The binder, an antibody Fv, covers a surface made mostly of loops, bordered by strand residues and part of a helix, on the ligand-binding domain of a bacterial AsnC/Lrp transcription regulator. Acidic side chains lie there among small nonpolar groups and exposed backbone. All structures and outcomes described here are computed, and no affinity has been measured.

Target sequence: MNVAFLLLTLDGNTPAQVAREARNLPGVSEVYATLGPYDVVVVARTELSRDIPALADRLRKIHGVAQVVTCVAV

Starting design: VH: EVQLVESGGGLVQPKGSLKLSCAASGFTFSDSTMNWVRQAPGKGLEWVARIRIKANDYATYYADSVKDRFTISRDDSQSMLYLQMNNLKTEDTAMYYCVRLGREKRSLGLYFFFIYWGQGTLVTVSA VL: DIQMTQSTSSLSASLGDRVTISCRASQDIDRYLNWYQQKPDGTVKVLIYYASRLESGVPSRFSGSGSGTDYSLTISNLEQEDIATYFCQQTFSFPPTFGGGTKLEIK

Structure prediction before any mutation:
């Protein structure tokens, strides 16, 4: 099981709306609205390591997601 | 000192075309999501189009009423926003505003609103 | 799309009055509602975001309230400069949509 933290900045959509769409994506286990330099943190748990960059690409397509930074747990 | 100055409005016949421009100054244009909002005479406000920044591949979004007829674009080097309007209809008659999306982050959340508005340019579509 | 309704299109009041403008959403918008002021010369500015938070530089006589589908803007101690049309806007679900506006006049 691969674990990653995907750190999102938003422009033009709310954390609530982004979180709702993100929770529907495969591999997403938790979604948090956050203070600080990022607006949403997505916790992903996947069976294949290649599913993490695929999820990052799907997150970038959600309306209002500006940047996605991926932090893979080791 | 933020300024948004629209131009290019005028009188045009149905099925005609028109290109609107918006010159921006007083802020970092390339970091800003930009929008067009319109107001038909005596009516309310209607969001028309949005264009995002380079980091989002300049993704564009349109109201259903203008989809496939209008094209929003930007030139970051000149701080210009554009709206190409094709196949114009009488219902497109409106004042068109260039608008910057504002962002406010507080301890209770993240909020968006149209923070700066130009003075508008009038488009009249009349047979 | 979420439809926003301002049932009162025009409203007259006297200087010093307290005025309340209503706005209703076609579904729960979780307080993601903004208020804009459009002056007679056409200039537009945001007054309130997230139902009740006052934008910087906006006089404290403006206040917003509401939750769910029902929201209101209140202007206390009405002044001449408050002659304008007021629009609500939801930002809960894309695309952002506006109410039809409430024109405020001073008698």

Numbering runs sequentially along each chain rather than by an antibody scheme. Residues marked heavy or light belong to the binder. Each step edits the template, the best design up to that point.

The first step combines heavy p.Leu101Ile and p.Ser107Asp in CDR-H3. Heavy Leu101 only grazes target Asp11 and Gly12, and heavy Ser107 is similarly marginal at target Leu35. With these edits, the binder is predicted to bind just as tightly, and the template stands. Both new residues remain at the fringe, which probably explains why even an added charge is tolerated.

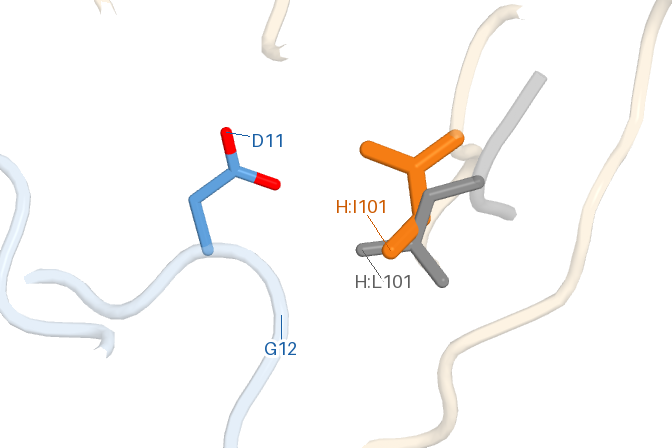
Heavy p.Leu101Ile beside target Asp11 and Gly12, with the old side chain gray, the new one orange and target residues blue, as in all close-ups. The close-ups each come from a single predicted structure, whose polar contacts are dashed; the discussion ignores those that don't recur across predictions.

Step two is heavy p.Arg103Trp alone. The arginine forms a salt bridge with target Asp39 and a hydrogen bond to the backbone of target Leu10. Per the model, this edit probably lowers affinity, and it is dropped. The variant has no reliable pose to inspect, but a bulky, neutral indole cannot pair with a carboxylate as arginine does, a plausible cause of the loss.

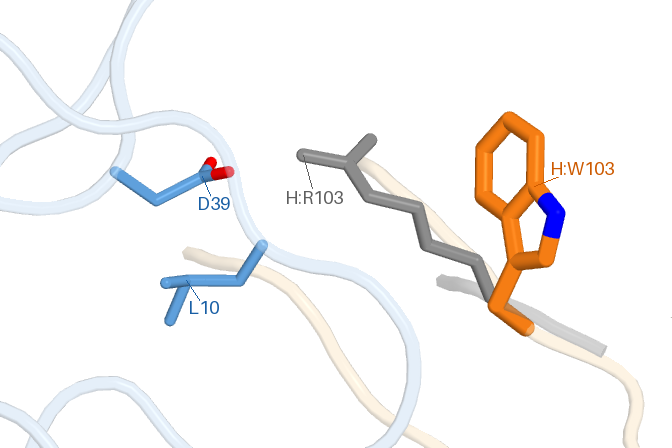
Heavy p.Arg103Trp with target Leu10 and Asp39.

Step three joins heavy p.Arg103Lys, p.Lys105Met and p.Ser107Met with light p.Phe92Glu. Heavy Lys105 shares target Asp39 with heavy Arg103, hydrogen-bonds to the backbone of target Thr34, Gly36 and Tyr38, and lies against target Leu35, which heavy Ser107 skims. Light Phe92 makes a backbone hydrogen bond to target Gln17. The predicted outcome is a loss of binding, so the template is unchanged. No dependable pose emerges. Methionine approximates lysine's shape without its charge or hydrogen-bond donors, making it a likely contributor, although the edits cannot be separated.

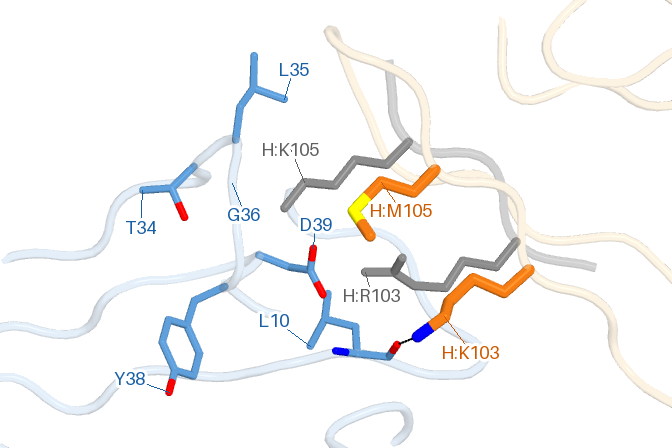
Heavy p.Lys105Met and p.Arg103Lys with target Leu10, Thr34, Leu35, Gly36, Tyr38 and Asp39.

In step four, heavy p.Leu101Ile accompanies heavy p.Phe112Lys. Whereas heavy Leu101 is peripheral, the ring of heavy Phe112 rests along target Leu10, Asp11, Gly12 and Asn13. Binding of this variant is expected to decrease relative to the template, and it is set aside. Its placement is uncertain. Since the isoleucine was tolerated in step one, suspicion falls on the lysine, which offers the target loop no broad, flat face.

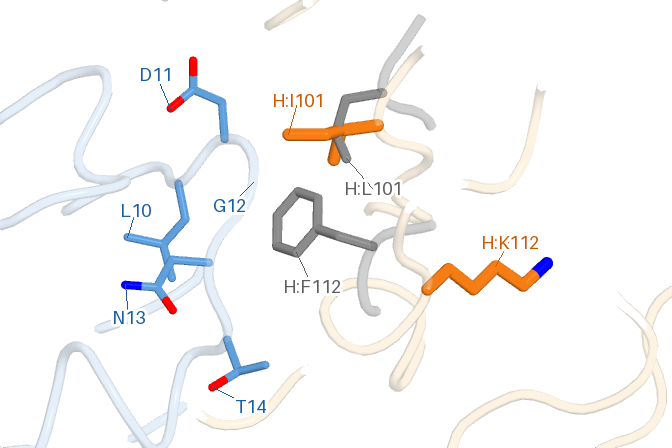
Heavy p.Phe112Lys and p.Leu101Ile with target Leu10, Asp11, Gly12, Asn13 and Thr14.

Step five brings together heavy p.Leu101Asn and p.Arg103Gly with light p.Tyr32Trp and p.Phe94Trp. Beyond the heavy-chain contacts already described, light Tyr32 leans on target Thr14 and light Phe94 on target His63. Grafting these edits onto the template loosens its predicted grip, and none is retained. The complex is not modelled with confidence. Glycine removes the salt bridge from heavy position 103, and the larger rings may crowd their sites, but neither effect is isolated.

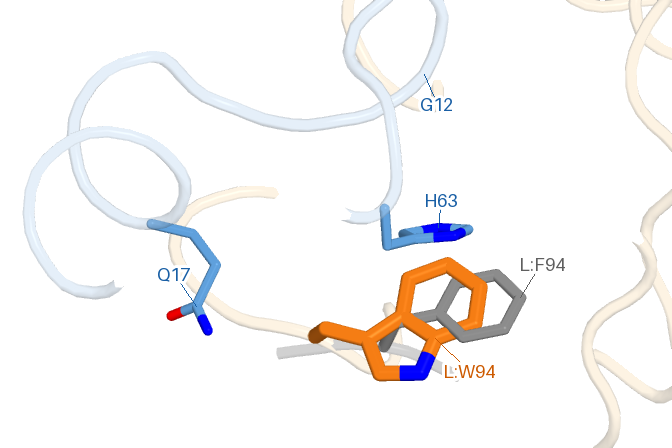
Light p.Phe94Trp with target Gly12, Gln17 and His63.

Step six pairs heavy p.Ala55Leu in CDR-H2 with heavy p.Leu110Val in CDR-H3. The alanine hardly reaches target Ala66, while the leucine sits against target Leu10, Pro15 and Asp39. The pair appears beneficial to predicted binding and enters the template. Heavy Leu55 now packs against target Ala66 and Gln67, and heavy Val110 keeps Pro15 and Asp39 but, in this model, gives up Leu10. Added nonpolar contact at the target strand may account for the gain, though a better fit of the smaller valine could also contribute.

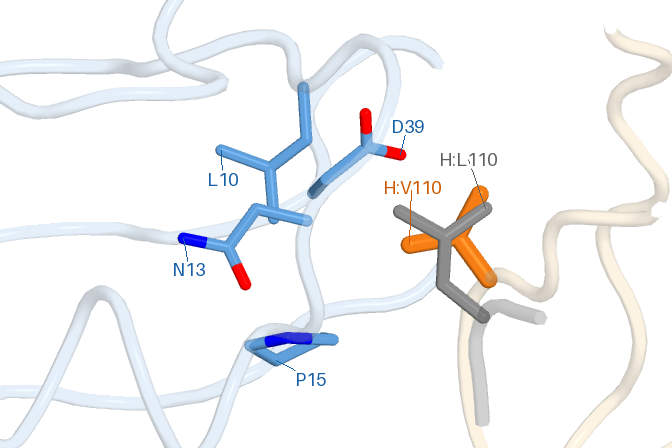
Heavy p.Leu110Val with target Leu10, Asn13, Pro15 and Asp39.

Step seven comprises heavy p.Arg50Tyr, p.Arg52Phe and p.Leu108Ser, together with light p.Ser93Phe. Heavy Arg50 donates a hydrogen bond to the backbone of target Gly12, and heavy Arg52 does so to target Val65 while lying over Gly64. Heavy Leu108 and light Ser93 merely brush target Leu35 and Gln17, respectively. With these edits, the binder is predicted to bind far less tightly, and they are discarded. No credible pose results. Replacing both arginines with stiff rings plausibly removes the flexible donors that reach the target backbone, along with positive charge near target Asp11.

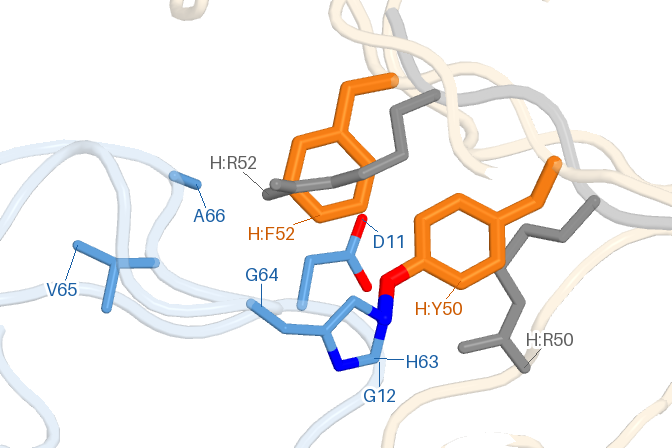
Heavy p.Arg52Phe and p.Arg50Tyr with target Asp11, Gly12, His63, Gly64, Val65 and Ala66.

Step eight makes the single edit heavy p.Asn56Val, where the template's asparagine hydrogen-bonds to the backbone of target Ala66. Per the model, the edit probably boosts affinity, and it is carried forward. Valine packs against Ala66 instead, and heavy Arg52 gains a salt bridge to target Asp11. An exposed hydrogen bond competes with water and may be worth little, so the benefit could come from nonpolar contact, the new ion pair, or both.

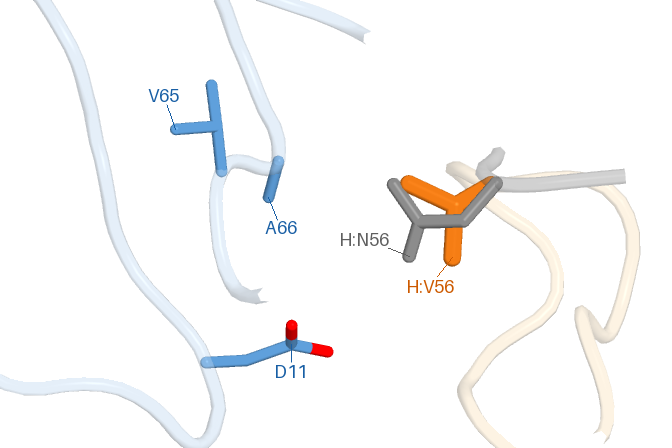
Heavy p.Asn56Val with target Asp11, Val65 and Ala66.

Step nine combines heavy p.Thr33Val and p.Leu108Val. The CDR-H1 threonine hydrogen-bonds to target Asp11, whereas the leucine has no persistent contact. The computed outcome is a gain in binding, and both valines join the template. Heavy Val33 packs against Asp11, and heavy Val108 still makes no lasting contact. Valine preserves threonine's branched shape, and the hydroxyl may be dispensable now that heavy Arg52 pairs with the carboxylate. An indirect effect of position 108 on CDR-H3 remains possible.

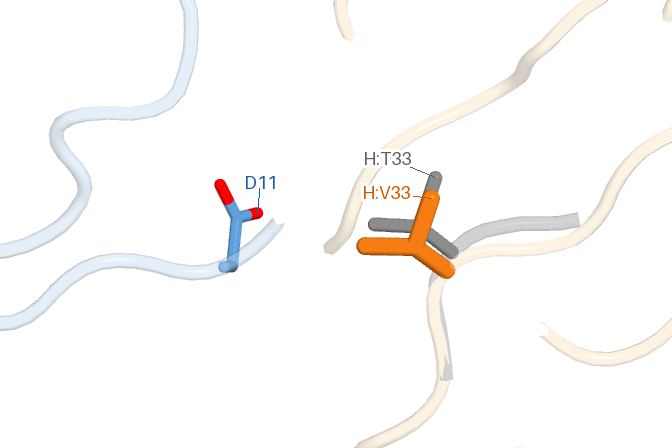
Heavy p.Thr33Val with target Asp11.

Step ten is heavy p.Arg106Leu, at a position that only skirts target Leu35. Binding of the variant is expected to stay level with the template, which therefore keeps its arginine. The leucine is equally peripheral, suggesting that this charge matters little. Neighboring heavy Lys105 loses its hydrogen bonds to target Thr34 and Tyr38 and its packing with Leu35, so these particular contacts may be dispensable.

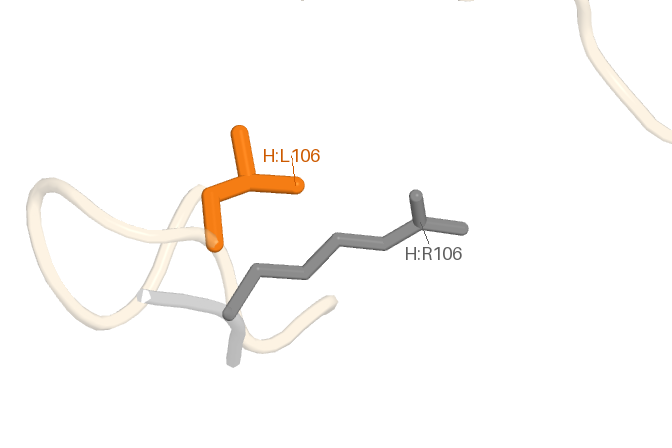
Heavy p.Arg106Leu, with no target residue near enough to be drawn.

Step eleven couples heavy p.Arg52Asn with p.Val56Leu. The arginine now spans target Asp11, Gly64 and the Val65 backbone, and the valine rests on target Ala66. Grafting the pair onto the template greatly loosens its predicted grip, and it is not adopted. The pose is unresolved. Asparagine is short and uncharged, so it probably cannot bridge these target loops, echoing step seven, although the larger leucine may also fit poorly.

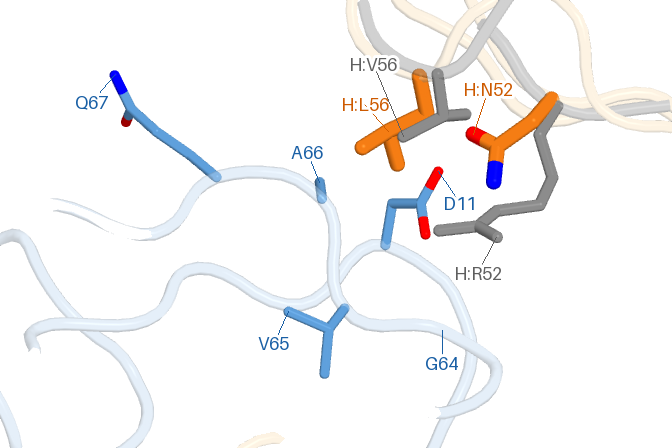
Heavy p.Arg52Asn and p.Val56Leu, overlaid on the template's pose, with target Asp11, Gly64, Val65, Ala66 and Gln67.

Step twelve introduces heavy p.Ile53Thr, p.Ser107Gly, p.Tyr111Val and p.Ile115Asp. Heavy Ile53 and Ser107 have glancing contacts with target Asp11 and Leu35, respectively, and the other residues have no stable partner. The set appears beneficial to modelled binding and becomes part of the template. Heavy Gly107 stays marginal at Leu35, the other new residues make no consistent contact, and light Tyr32 loses a contact with target Ala16. The contacts do not explain the gain, which may reflect loop conformation.

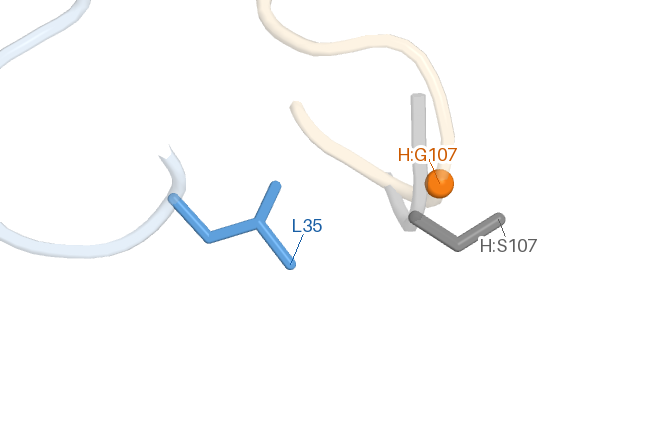
Heavy p.Ser107Gly with target Leu35.

Step thirteen combines heavy p.Val108Met and p.Phe112Gln with light p.Asp30Leu and p.Phe94Tyr. Heavy Phe112 still covers target Leu10 through Asn13, and light Phe94 meets target His63. Heavy Val108 and light Asp30 lie just within reach of target Ala33 and Ala16, respectively. With these edits, the binder is expected to bind much less tightly, and the template is kept. No trustworthy pose is obtained. As in step four, a flexible polar chain replaces the ring at heavy position 112, a likely cause, though the other edits may share responsibility.

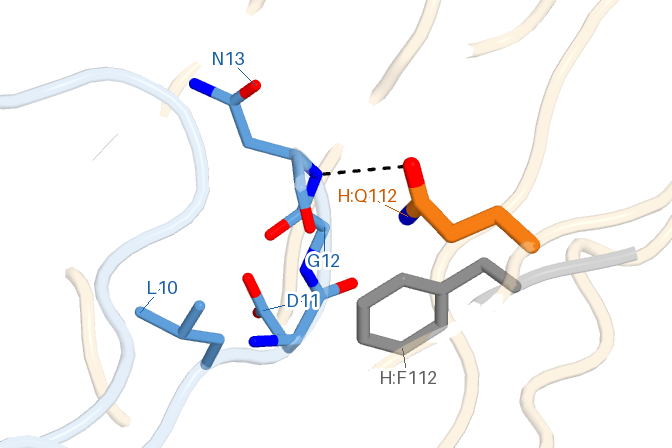
Heavy p.Phe112Gln with target Leu10, Asp11, Gly12 and Asn13.

Step fourteen pairs heavy p.Arg103Val with p.Gly107Arg. The template's arginine is salt-bridged to target Asp39, and its glycine grazes target Leu35. Per the model, the pair probably lowers affinity, and it is left out. Heavy Val103 makes no sustained contact, and heavy Arg107 remains marginal at Leu35, so the relocated charge does not replace the salt bridge. Heavy Lys105 sheds the same contacts as in step ten, where no cost was predicted, leaving the missing ion pair as the likelier explanation.

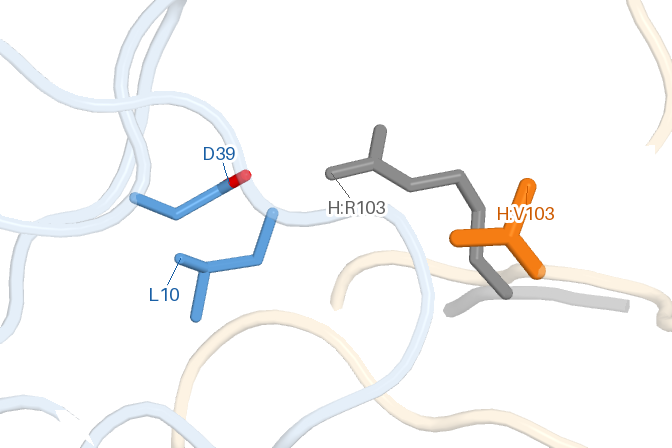
Heavy p.Arg103Val with target Leu10 and Asp39.

Step fifteen joins heavy p.Lys105Arg with light p.Phe92Asn. The lysine engages the backbone of target Thr34, Gly36 and Tyr38, packs against Leu35 and Asp39, and pairs with the latter's charge. The phenylalanine lies against target Gln17. The predicted outcome is a loss of binding, and the template stands. Heavy Arg105 retains only the salt bridge and the Gly36 hydrogen bond, while light Asn92 just brushes target Asn13, Thr14 and Gln17. Heavy Arg103 regains its hydrogen bond to target Leu10, evidently without compensating. The broader guanidinium may fit less snugly, but step ten suggests that some of those lysine contacts are expendable, so the lost ring may matter as much.

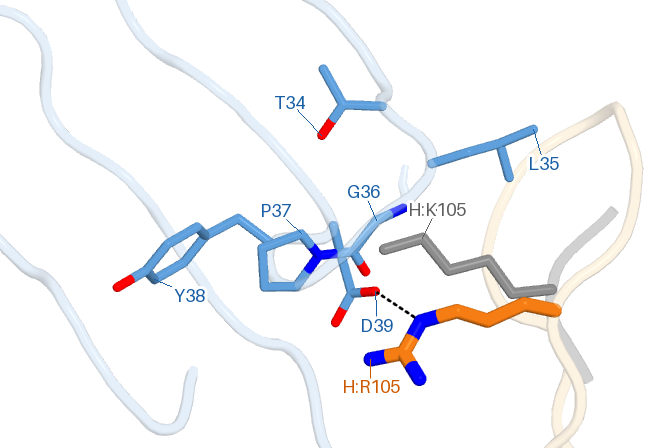
Heavy p.Lys105Arg with target Thr34, Leu35, Gly36, Pro37, Tyr38 and Asp39.

The best design is thus the template from step twelve, with a confidently modelled interface and far better predicted binding than the start. It carries heavy p.Thr33Val, p.Ile53Thr, p.Ala55Leu, p.Asn56Val, p.Ser107Gly, p.Leu108Val, p.Leu110Val, p.Tyr111Val and p.Ile115Asp, and its light chain is unchanged.

Final design: VH: EVQLVESGGGLVQPKGSLKLSCAASGFTFSDSVMNWVRQAPGKGLEWVARIRTKLVDYATYYADSVKDRFTISRDDSQSMLYLQMNNLKTEDTAMYYCVRLGREKRGVGVVFFFDYWGQGTLVTVSA VL: DIQMTQSTSSLSASLGDRVTISCRASQDIDRYLNWYQQKPDGTVKVLIYYASRLESGVPSRFSGSGSGTDYSLTISNLEQEDIATYFCQQTFSFPPTFGGGTKLEIK

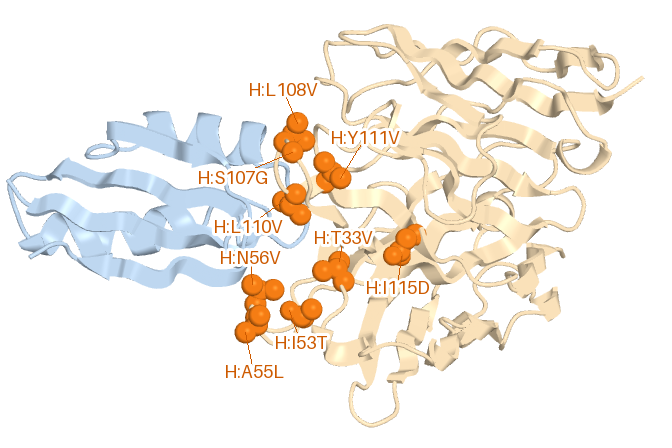
The whole final complex, with the target pale blue, the binder pale orange and side chains that differ from the start as orange spheres.

The predictions favor a binder that meets the target's aspartates with long, positive side chains: heavy Arg103 and Lys105 at Asp39, and heavy Arg52 at Asp11 and the Val65 backbone. Around these they favor aliphatic packing, with heavy Val33 at target Asp11, heavy Leu55 and Val56 at Gln67 and Ala66, and heavy Val110 against Leu10, Pro15 and Asp39. They also support keeping heavy Phe112 flat against target Leu10 through Asn13. The remaining rings, heavy Tyr61 and light Phe94 at target His63, light Tyr32 at Thr14 and light Phe92 at Gln17, complete the interface, though none is tested alone. Peripheral heavy positions 101, 106 and 107 appear more permissive. The changes to avoid, on evidence drawn mostly from combined edits, are removing the charges that face the aspartates, assuming that lysine and arginine are interchangeable, and exchanging a packed phenylalanine for a flexible polar side chain.